A minibinder against an Rrf2 family transcriptional regulator

The binder covers a patch of a bacterial Rrf2 family transcriptional regulator formed by a helix near the amino terminus, a short loop, and the helix that follows the loop.

Target sequence: MKLSTKGKYGLIAMTDLGKSYIRDNEEYIPLGSIANNRNISEAYLERLIAKLKRAGFVKTQRGALGGYCLAVSPNNITVSELLAILEGPLDVCGCGDNKSESCDTFDSCVSRVIGDEIAEKIREVIDHMTLDDLIKKQEVLEKRRNDGE

Starting binder, 94 residues: SEELFREILELLGEIMSRESLERMIAEAGRELPPEAAALVRRLGREVLERAEFREVSPEEKRALRQRVWPLIDRAYRELGELVGDFFMEYALAD

The binder's fourth helix lies along target loop residues N39, I40 and S41 and reaches A43, Y44 and R47 beyond them. Its fifth helix shares this surface and extends to target T5, K6 and Y9. Every structure and effect on binding here comes from computation, not experiment. Each design is made from, and compared with, the best so far, called the reference.

Carrying W69→F, the binder is predicted to bind about as well as the starting design, which remains the reference. Tryptophan hydrogen bonds to the side chain and backbone of target N39 and rests against N39, I40 and S41. Phenylalanine keeps only the packing. Shifts elsewhere, including a new salt bridge from binder E81 to target K51, may offset the loss.

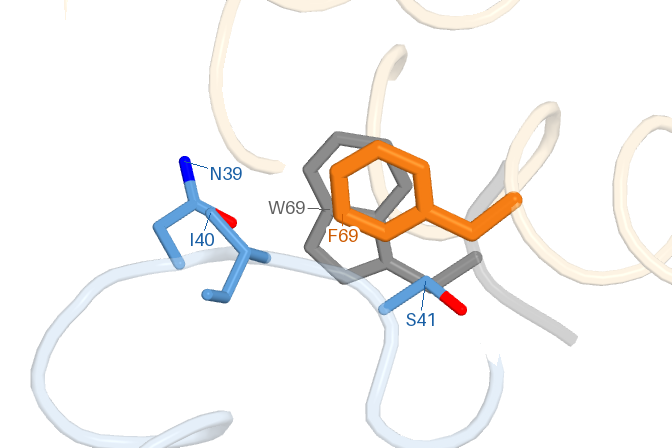
W69→F beside target N39, I40 and S41, with the old side chain gray, the new one orange and the target residues blue. Each close-up shows one of several predicted models, with close polar atoms joined by dashes; the discussion ignores those that don't recur across predictions.

In the model, D73→Q/Y76→S/L92→F leaves the binder far worse at binding. In the reference, D73 hydrogen bonds to target S41, Y76 lies against target A43, Y44 and R47, and L92 meets target T5, Y9 and I40. The variant cannot be placed reliably on the target, and no single edit can be blamed.

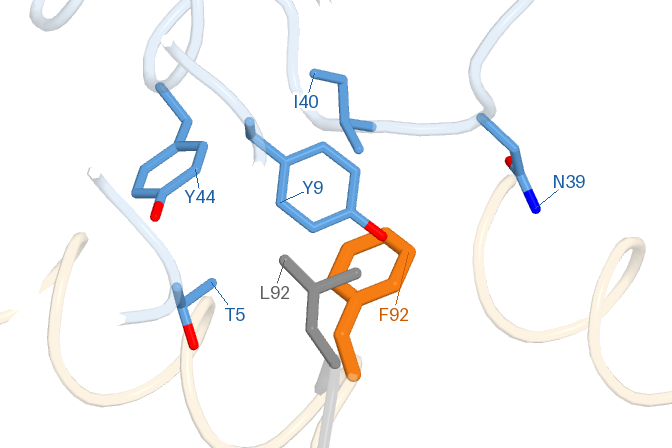
L92→F, laid onto the reference pose, near target T5, Y9 and I40.

Adding R65→S/W69→E/D85→E is expected to make binding much weaker. R65 only grazes target N39, but W69 covers the loop and D85 forms a salt bridge with target K6. No dependable complex emerges. A charge in place of the ring beside target I40 may be costly, though that edit is not isolated.

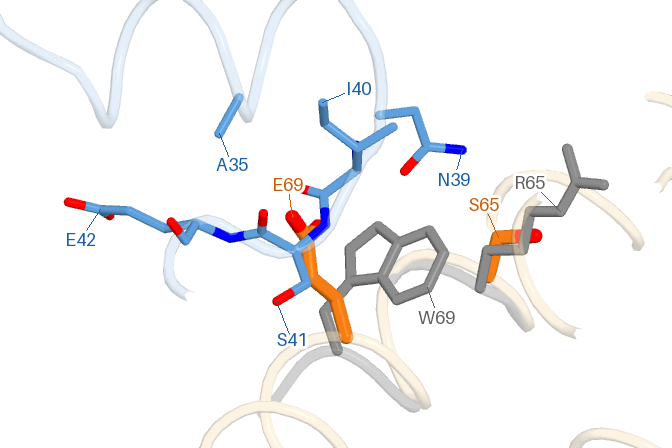
W69→E and R65→S, superimposed on the reference pose, near target N39, I40 and S41.

If the binder undergoes D85→P, the complex is predicted to form far less readily. Proline cannot keep the salt bridge to target K6 and, lacking a backbone amide hydrogen, probably distorts the binder's fifth helix. With the bound arrangement uncertain, these costs cannot be separated.

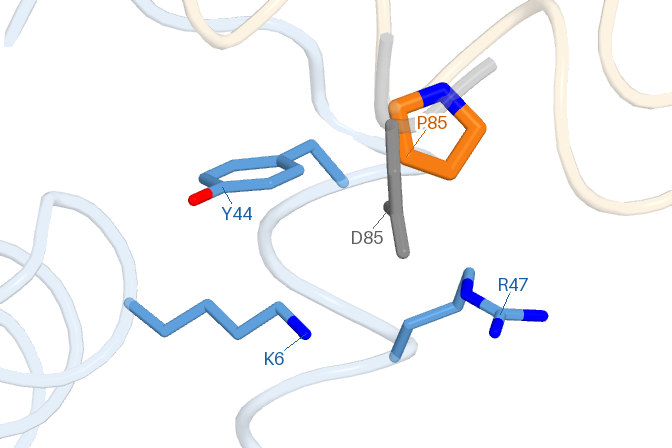
D85→P with target K6, Y44 and R47.

The M88→I variant engages the target less strongly than the reference in the model. Methionine reaches across target I40, S41 and Y44, whereas isoleucine meets only Y44, and binder Y76 loses touch with target A43. The shorter, branched side chain seems unable to reach the loop.

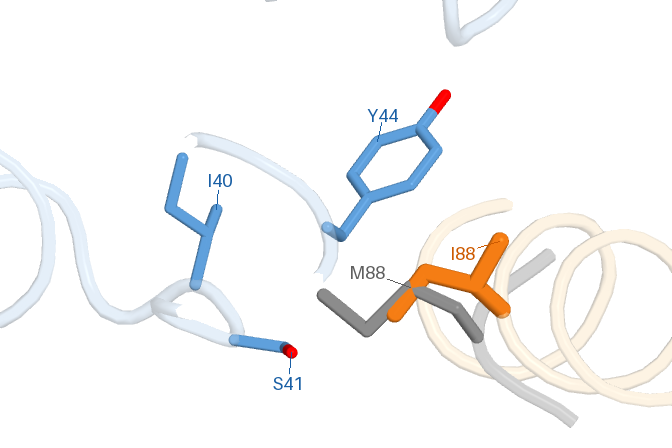
M88→I with target I40, S41 and Y44.

Carrying L92→Q, the binder is predicted to bind worse than the reference. Glutamine stays against target Y9 and gains hydrogen bonds to it and to the backbone of target N39, but gives up leucine's packing with T5 and I40. The new bonds apparently do not repay the lost nonpolar contact and the cost of stripping water from an amide.

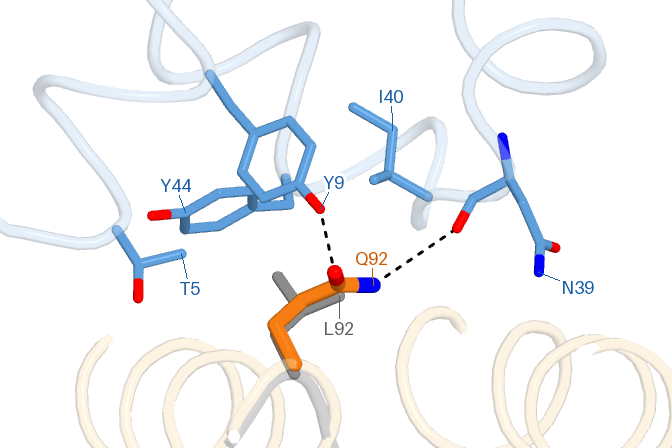
L92→Q with target T5, Y9, N39 and I40.

In the model, R65→G leaves the binder better at binding, and this design becomes the reference. Neither residue does more than brush target N39. The gains lie elsewhere: binder R62 hydrogen bonds to the backbone of target N37, binder D85 pairs with target R47, and binder E89 settles against target K6. Removing a long side chain may let its neighbours seat better.

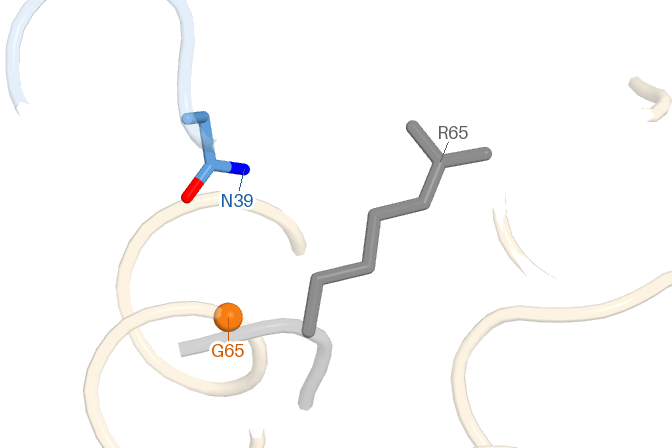
R65→G beside target N39.

Adding R62→Q/D73→F/M88→I is expected to weaken binding greatly. In the new reference, R62 bonds to the backbone of target N36 and N37, while D73 bonds to target S41 and the backbone of E42 and A43. Phenylalanine cannot make such bonds, and M88→I is already unfavorable alone. Both may contribute, but the variant yields no trustworthy structure to check.

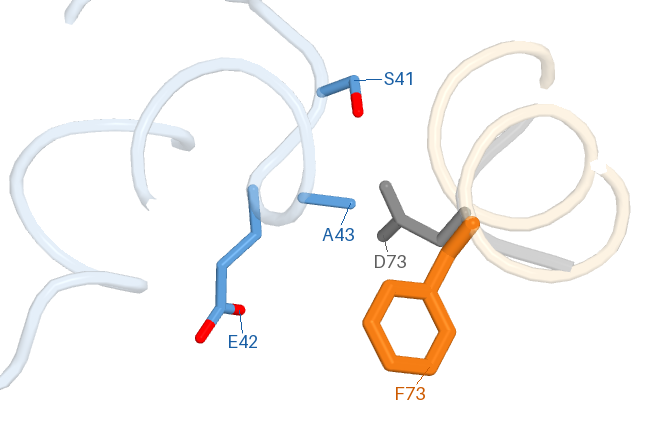
D73→F, laid onto the reference pose, near target S41, E42 and A43.

With Y76→V, the complex is predicted to form far less readily. The tyrosine ring spans target A43, Y44 and R47, while valine scarcely reaches R47. Binder D73 also loses its hold on target A43, and binder D85 its salt bridge to target K6, suggesting that the ring helps position the polar contacts around it.

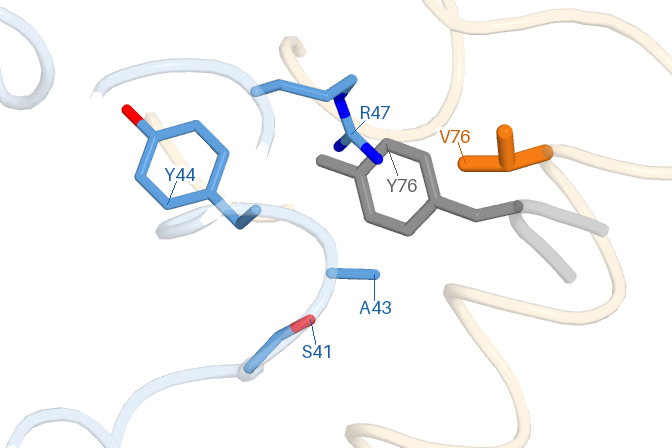
Y76→V with target A43, Y44 and R47.

The I72→L/D73→N/E89→P variant is computed to engage the target much less strongly than the reference. Before the edits, I72 skims target S41, D73 bonds to S41 and the backbone after it, and E89 hydrogen bonds to target T5 and Y44. Afterwards the binder's placement is unresolved. Losing the charge at 73 and putting proline in a helix are both plausible causes.

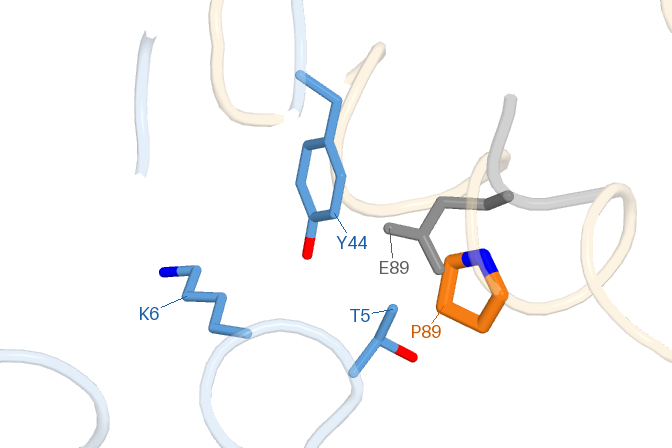
E89→P with target T5, K6 and Y44.

Carrying K61→E/W69→N/E81→D, the binder is predicted to bind better, and these edits join R65→G in the reference. Asparagine preserves tryptophan's hydrogen bonds to target N39 and still touches I40 and S41, with much less bulk. D81 keeps the salt bridge to target R47, and position 61 stays peripheral. Elsewhere, the backbone of binder R62 bonds to target N39, binder I72 meets target S41, and binder E89 trades packing for a salt bridge with target K6, while binder D85 releases target R47. A closer fit along the loop may explain the gain, but no edit can be credited alone.

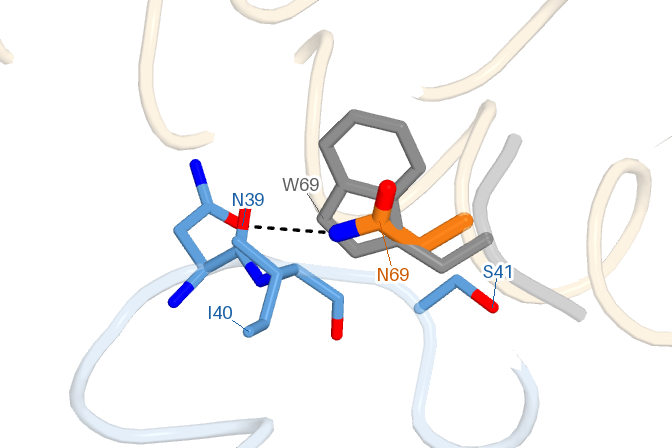
W69→N with target N39, I40 and S41.

In the model, R45→A/D81→E/L92→Q leaves the binder far worse at binding. Binder R45 has no lasting target contact, and D81→E restores a residue that earlier pairs with target R47. Suspicion falls on L92→Q, which alone sacrifices packing with target T5 and I40, but without a credible complex the size of the loss is unexplained.

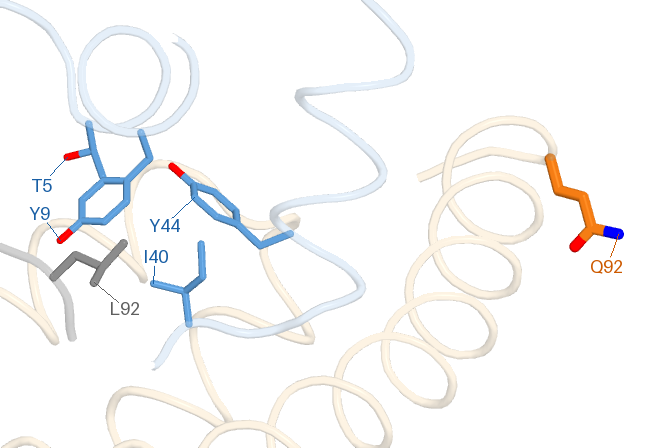
L92→Q, superimposed on the reference pose, near target T5, Y9 and I40.

Adding N69→A is expected to make binding much weaker. Alanine still touches target I40 but loses the hydrogen bonds to N39 and the contact with S41. Phenylalanine also lacks those bonds, yet is tolerated in the starting design. The position may therefore need either hydrogen bonding or broad packing, and alanine supplies neither.

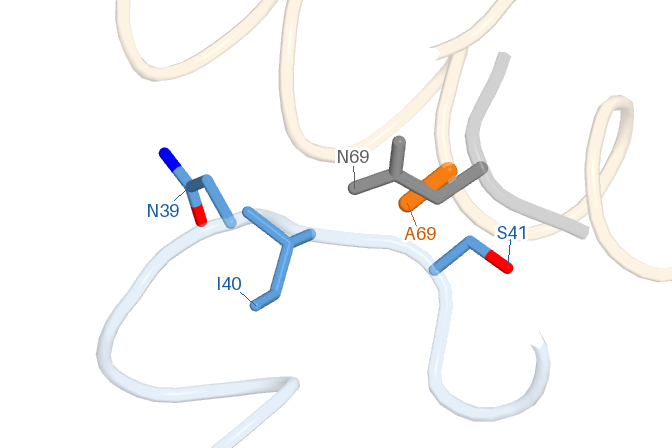
N69→A with target N39, I40 and S41.

If the binder undergoes E61→W/D73→G/L92→I, the complex is predicted to form far less readily. Position 61 remains at the margin, and isoleucine keeps leucine's contacts with target T5, Y9 and I40. Glycine, however, loses the hydrogen bonds to target S41, E42 and A43, and binder R62 lets go of target N39. D73→G is the likeliest cause, although it is not tested alone.

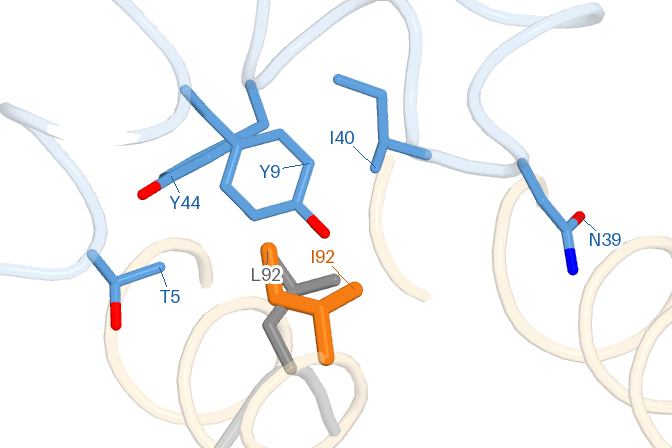
L92→I with target T5, Y9 and I40.

The D73→E/D81→E/M88→H variant is computed to engage the target far less strongly than the reference. The model settles on no clear arrangement. A longer acid at 73 may overshoot the backbone of target E42 and A43, and a rigid, polar histidine may fit poorly where methionine lies against target I40 and Y44.

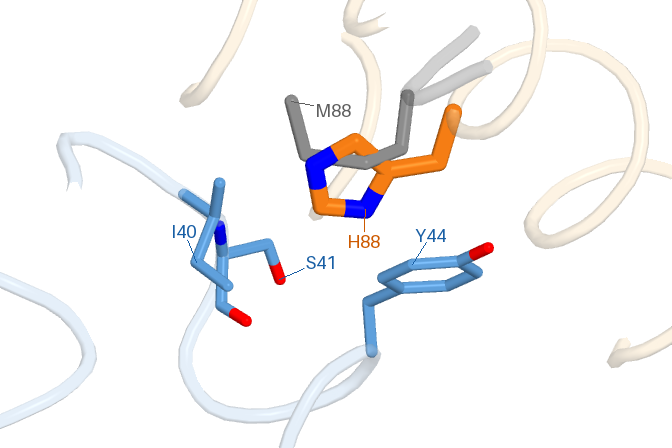
M88→H with target I40, S41 and Y44.

Carrying R62→M/D73→F/M88→F, the binder is predicted to bind much worse than the reference. R62 holds target N39 through its backbone, which methionine could also do. The phenylalanines, though, replace the acid that bonds to target S41 and the flexible chain beside target I40 and Y44. Lost bonds and crowding are possible, but the new contacts cannot be established.

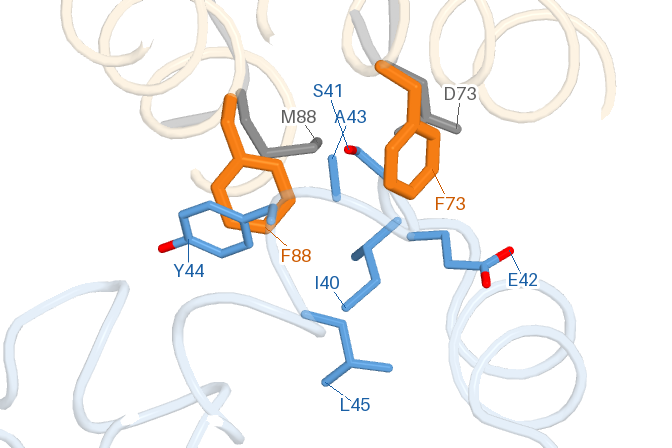
D73→F and M88→F, laid onto the reference pose, near target I40, S41, E42, A43 and Y44.

In the model, M88→D leaves the binder far worse at binding. Methionine's contact with target I40, S41 and Y44 gives way to no convincing complex. Aspartate is short and would bring a charge against largely nonpolar groups, which may be why it costs more than isoleucine does in the starting design.

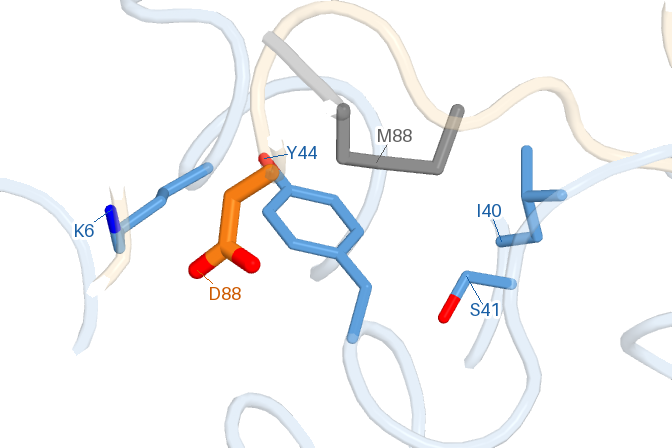
M88→D, superimposed on the reference pose, near target I40, S41 and Y44.

Adding Q66→Y/D81→W/D85→L is expected to weaken binding greatly. Q66 is only marginally in touch with target N36 and N39, but D81 and D85 pair with target R47 and K6 respectively. Their uncharged replacements cannot form salt bridges, a likely cost, although the edits are combined and the binder's position is uncertain.

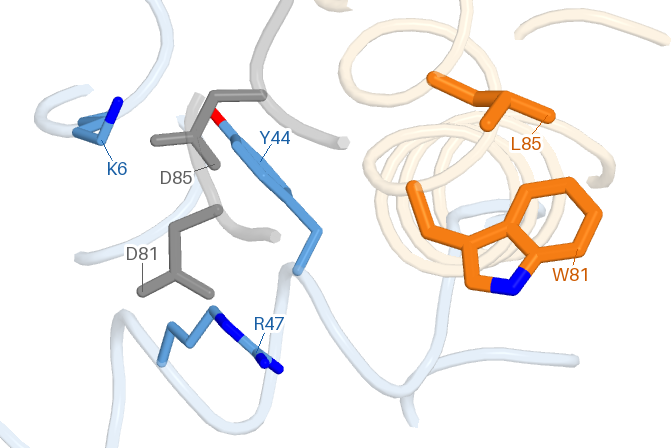
D81→W and D85→L, laid onto the reference pose, near target K6, Y44 and R47.

The best design overall carries K61→E/R65→G/W69→N/E81→D. It is predicted to bind far better than the starting binder, and its interface is modelled with confidence.

Final sequence: SEELFREILELLGEIMSRESLERMIAEAGRELPPEAAALVRRLGREVLERAEFREVSPEEERALGQRVNPLIDRAYRELGDLVGDFFMEYALAD

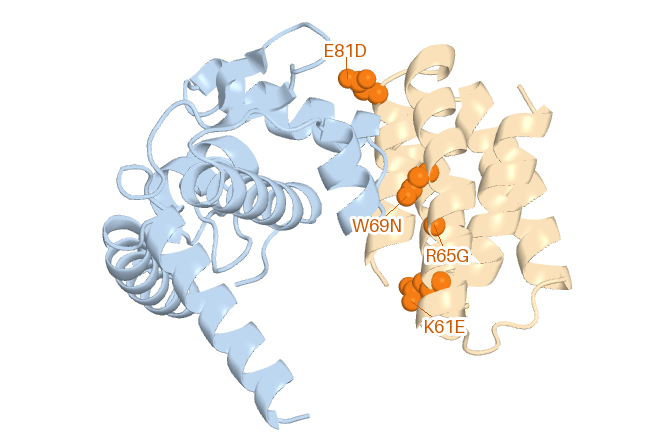
The whole final complex, with the target pale blue, the binder pale orange and the side chains that differ from the start as orange spheres.

The predictions favor a binder that meets the target loop with compact polar side chains. Asparagine at 69 bonds to target N39, and aspartate at 73 bonds to target S41 and the start of the next helix, where exposed backbone amides suit a negative charge. Every design that replaces D73 fares far worse, though always alongside other edits. Nearby, glycine is preferred to arginine at binder position 65, apparently for indirect reasons.

Packing is best served by tyrosine at 76 across target A43, Y44 and R47, a long, flexible methionine at 88 against target I40 and Y44, and a nonpolar leucine at 92 against target T5, Y9 and I40. Acids at binder positions 81, 85 and 89 complement target R47 and K6. The predictions argue against alanine at 69, small residues at 76, short or charged ones at 88, a polar one at 92, and proline or other nonpolar replacements for the acids of the fifth helix.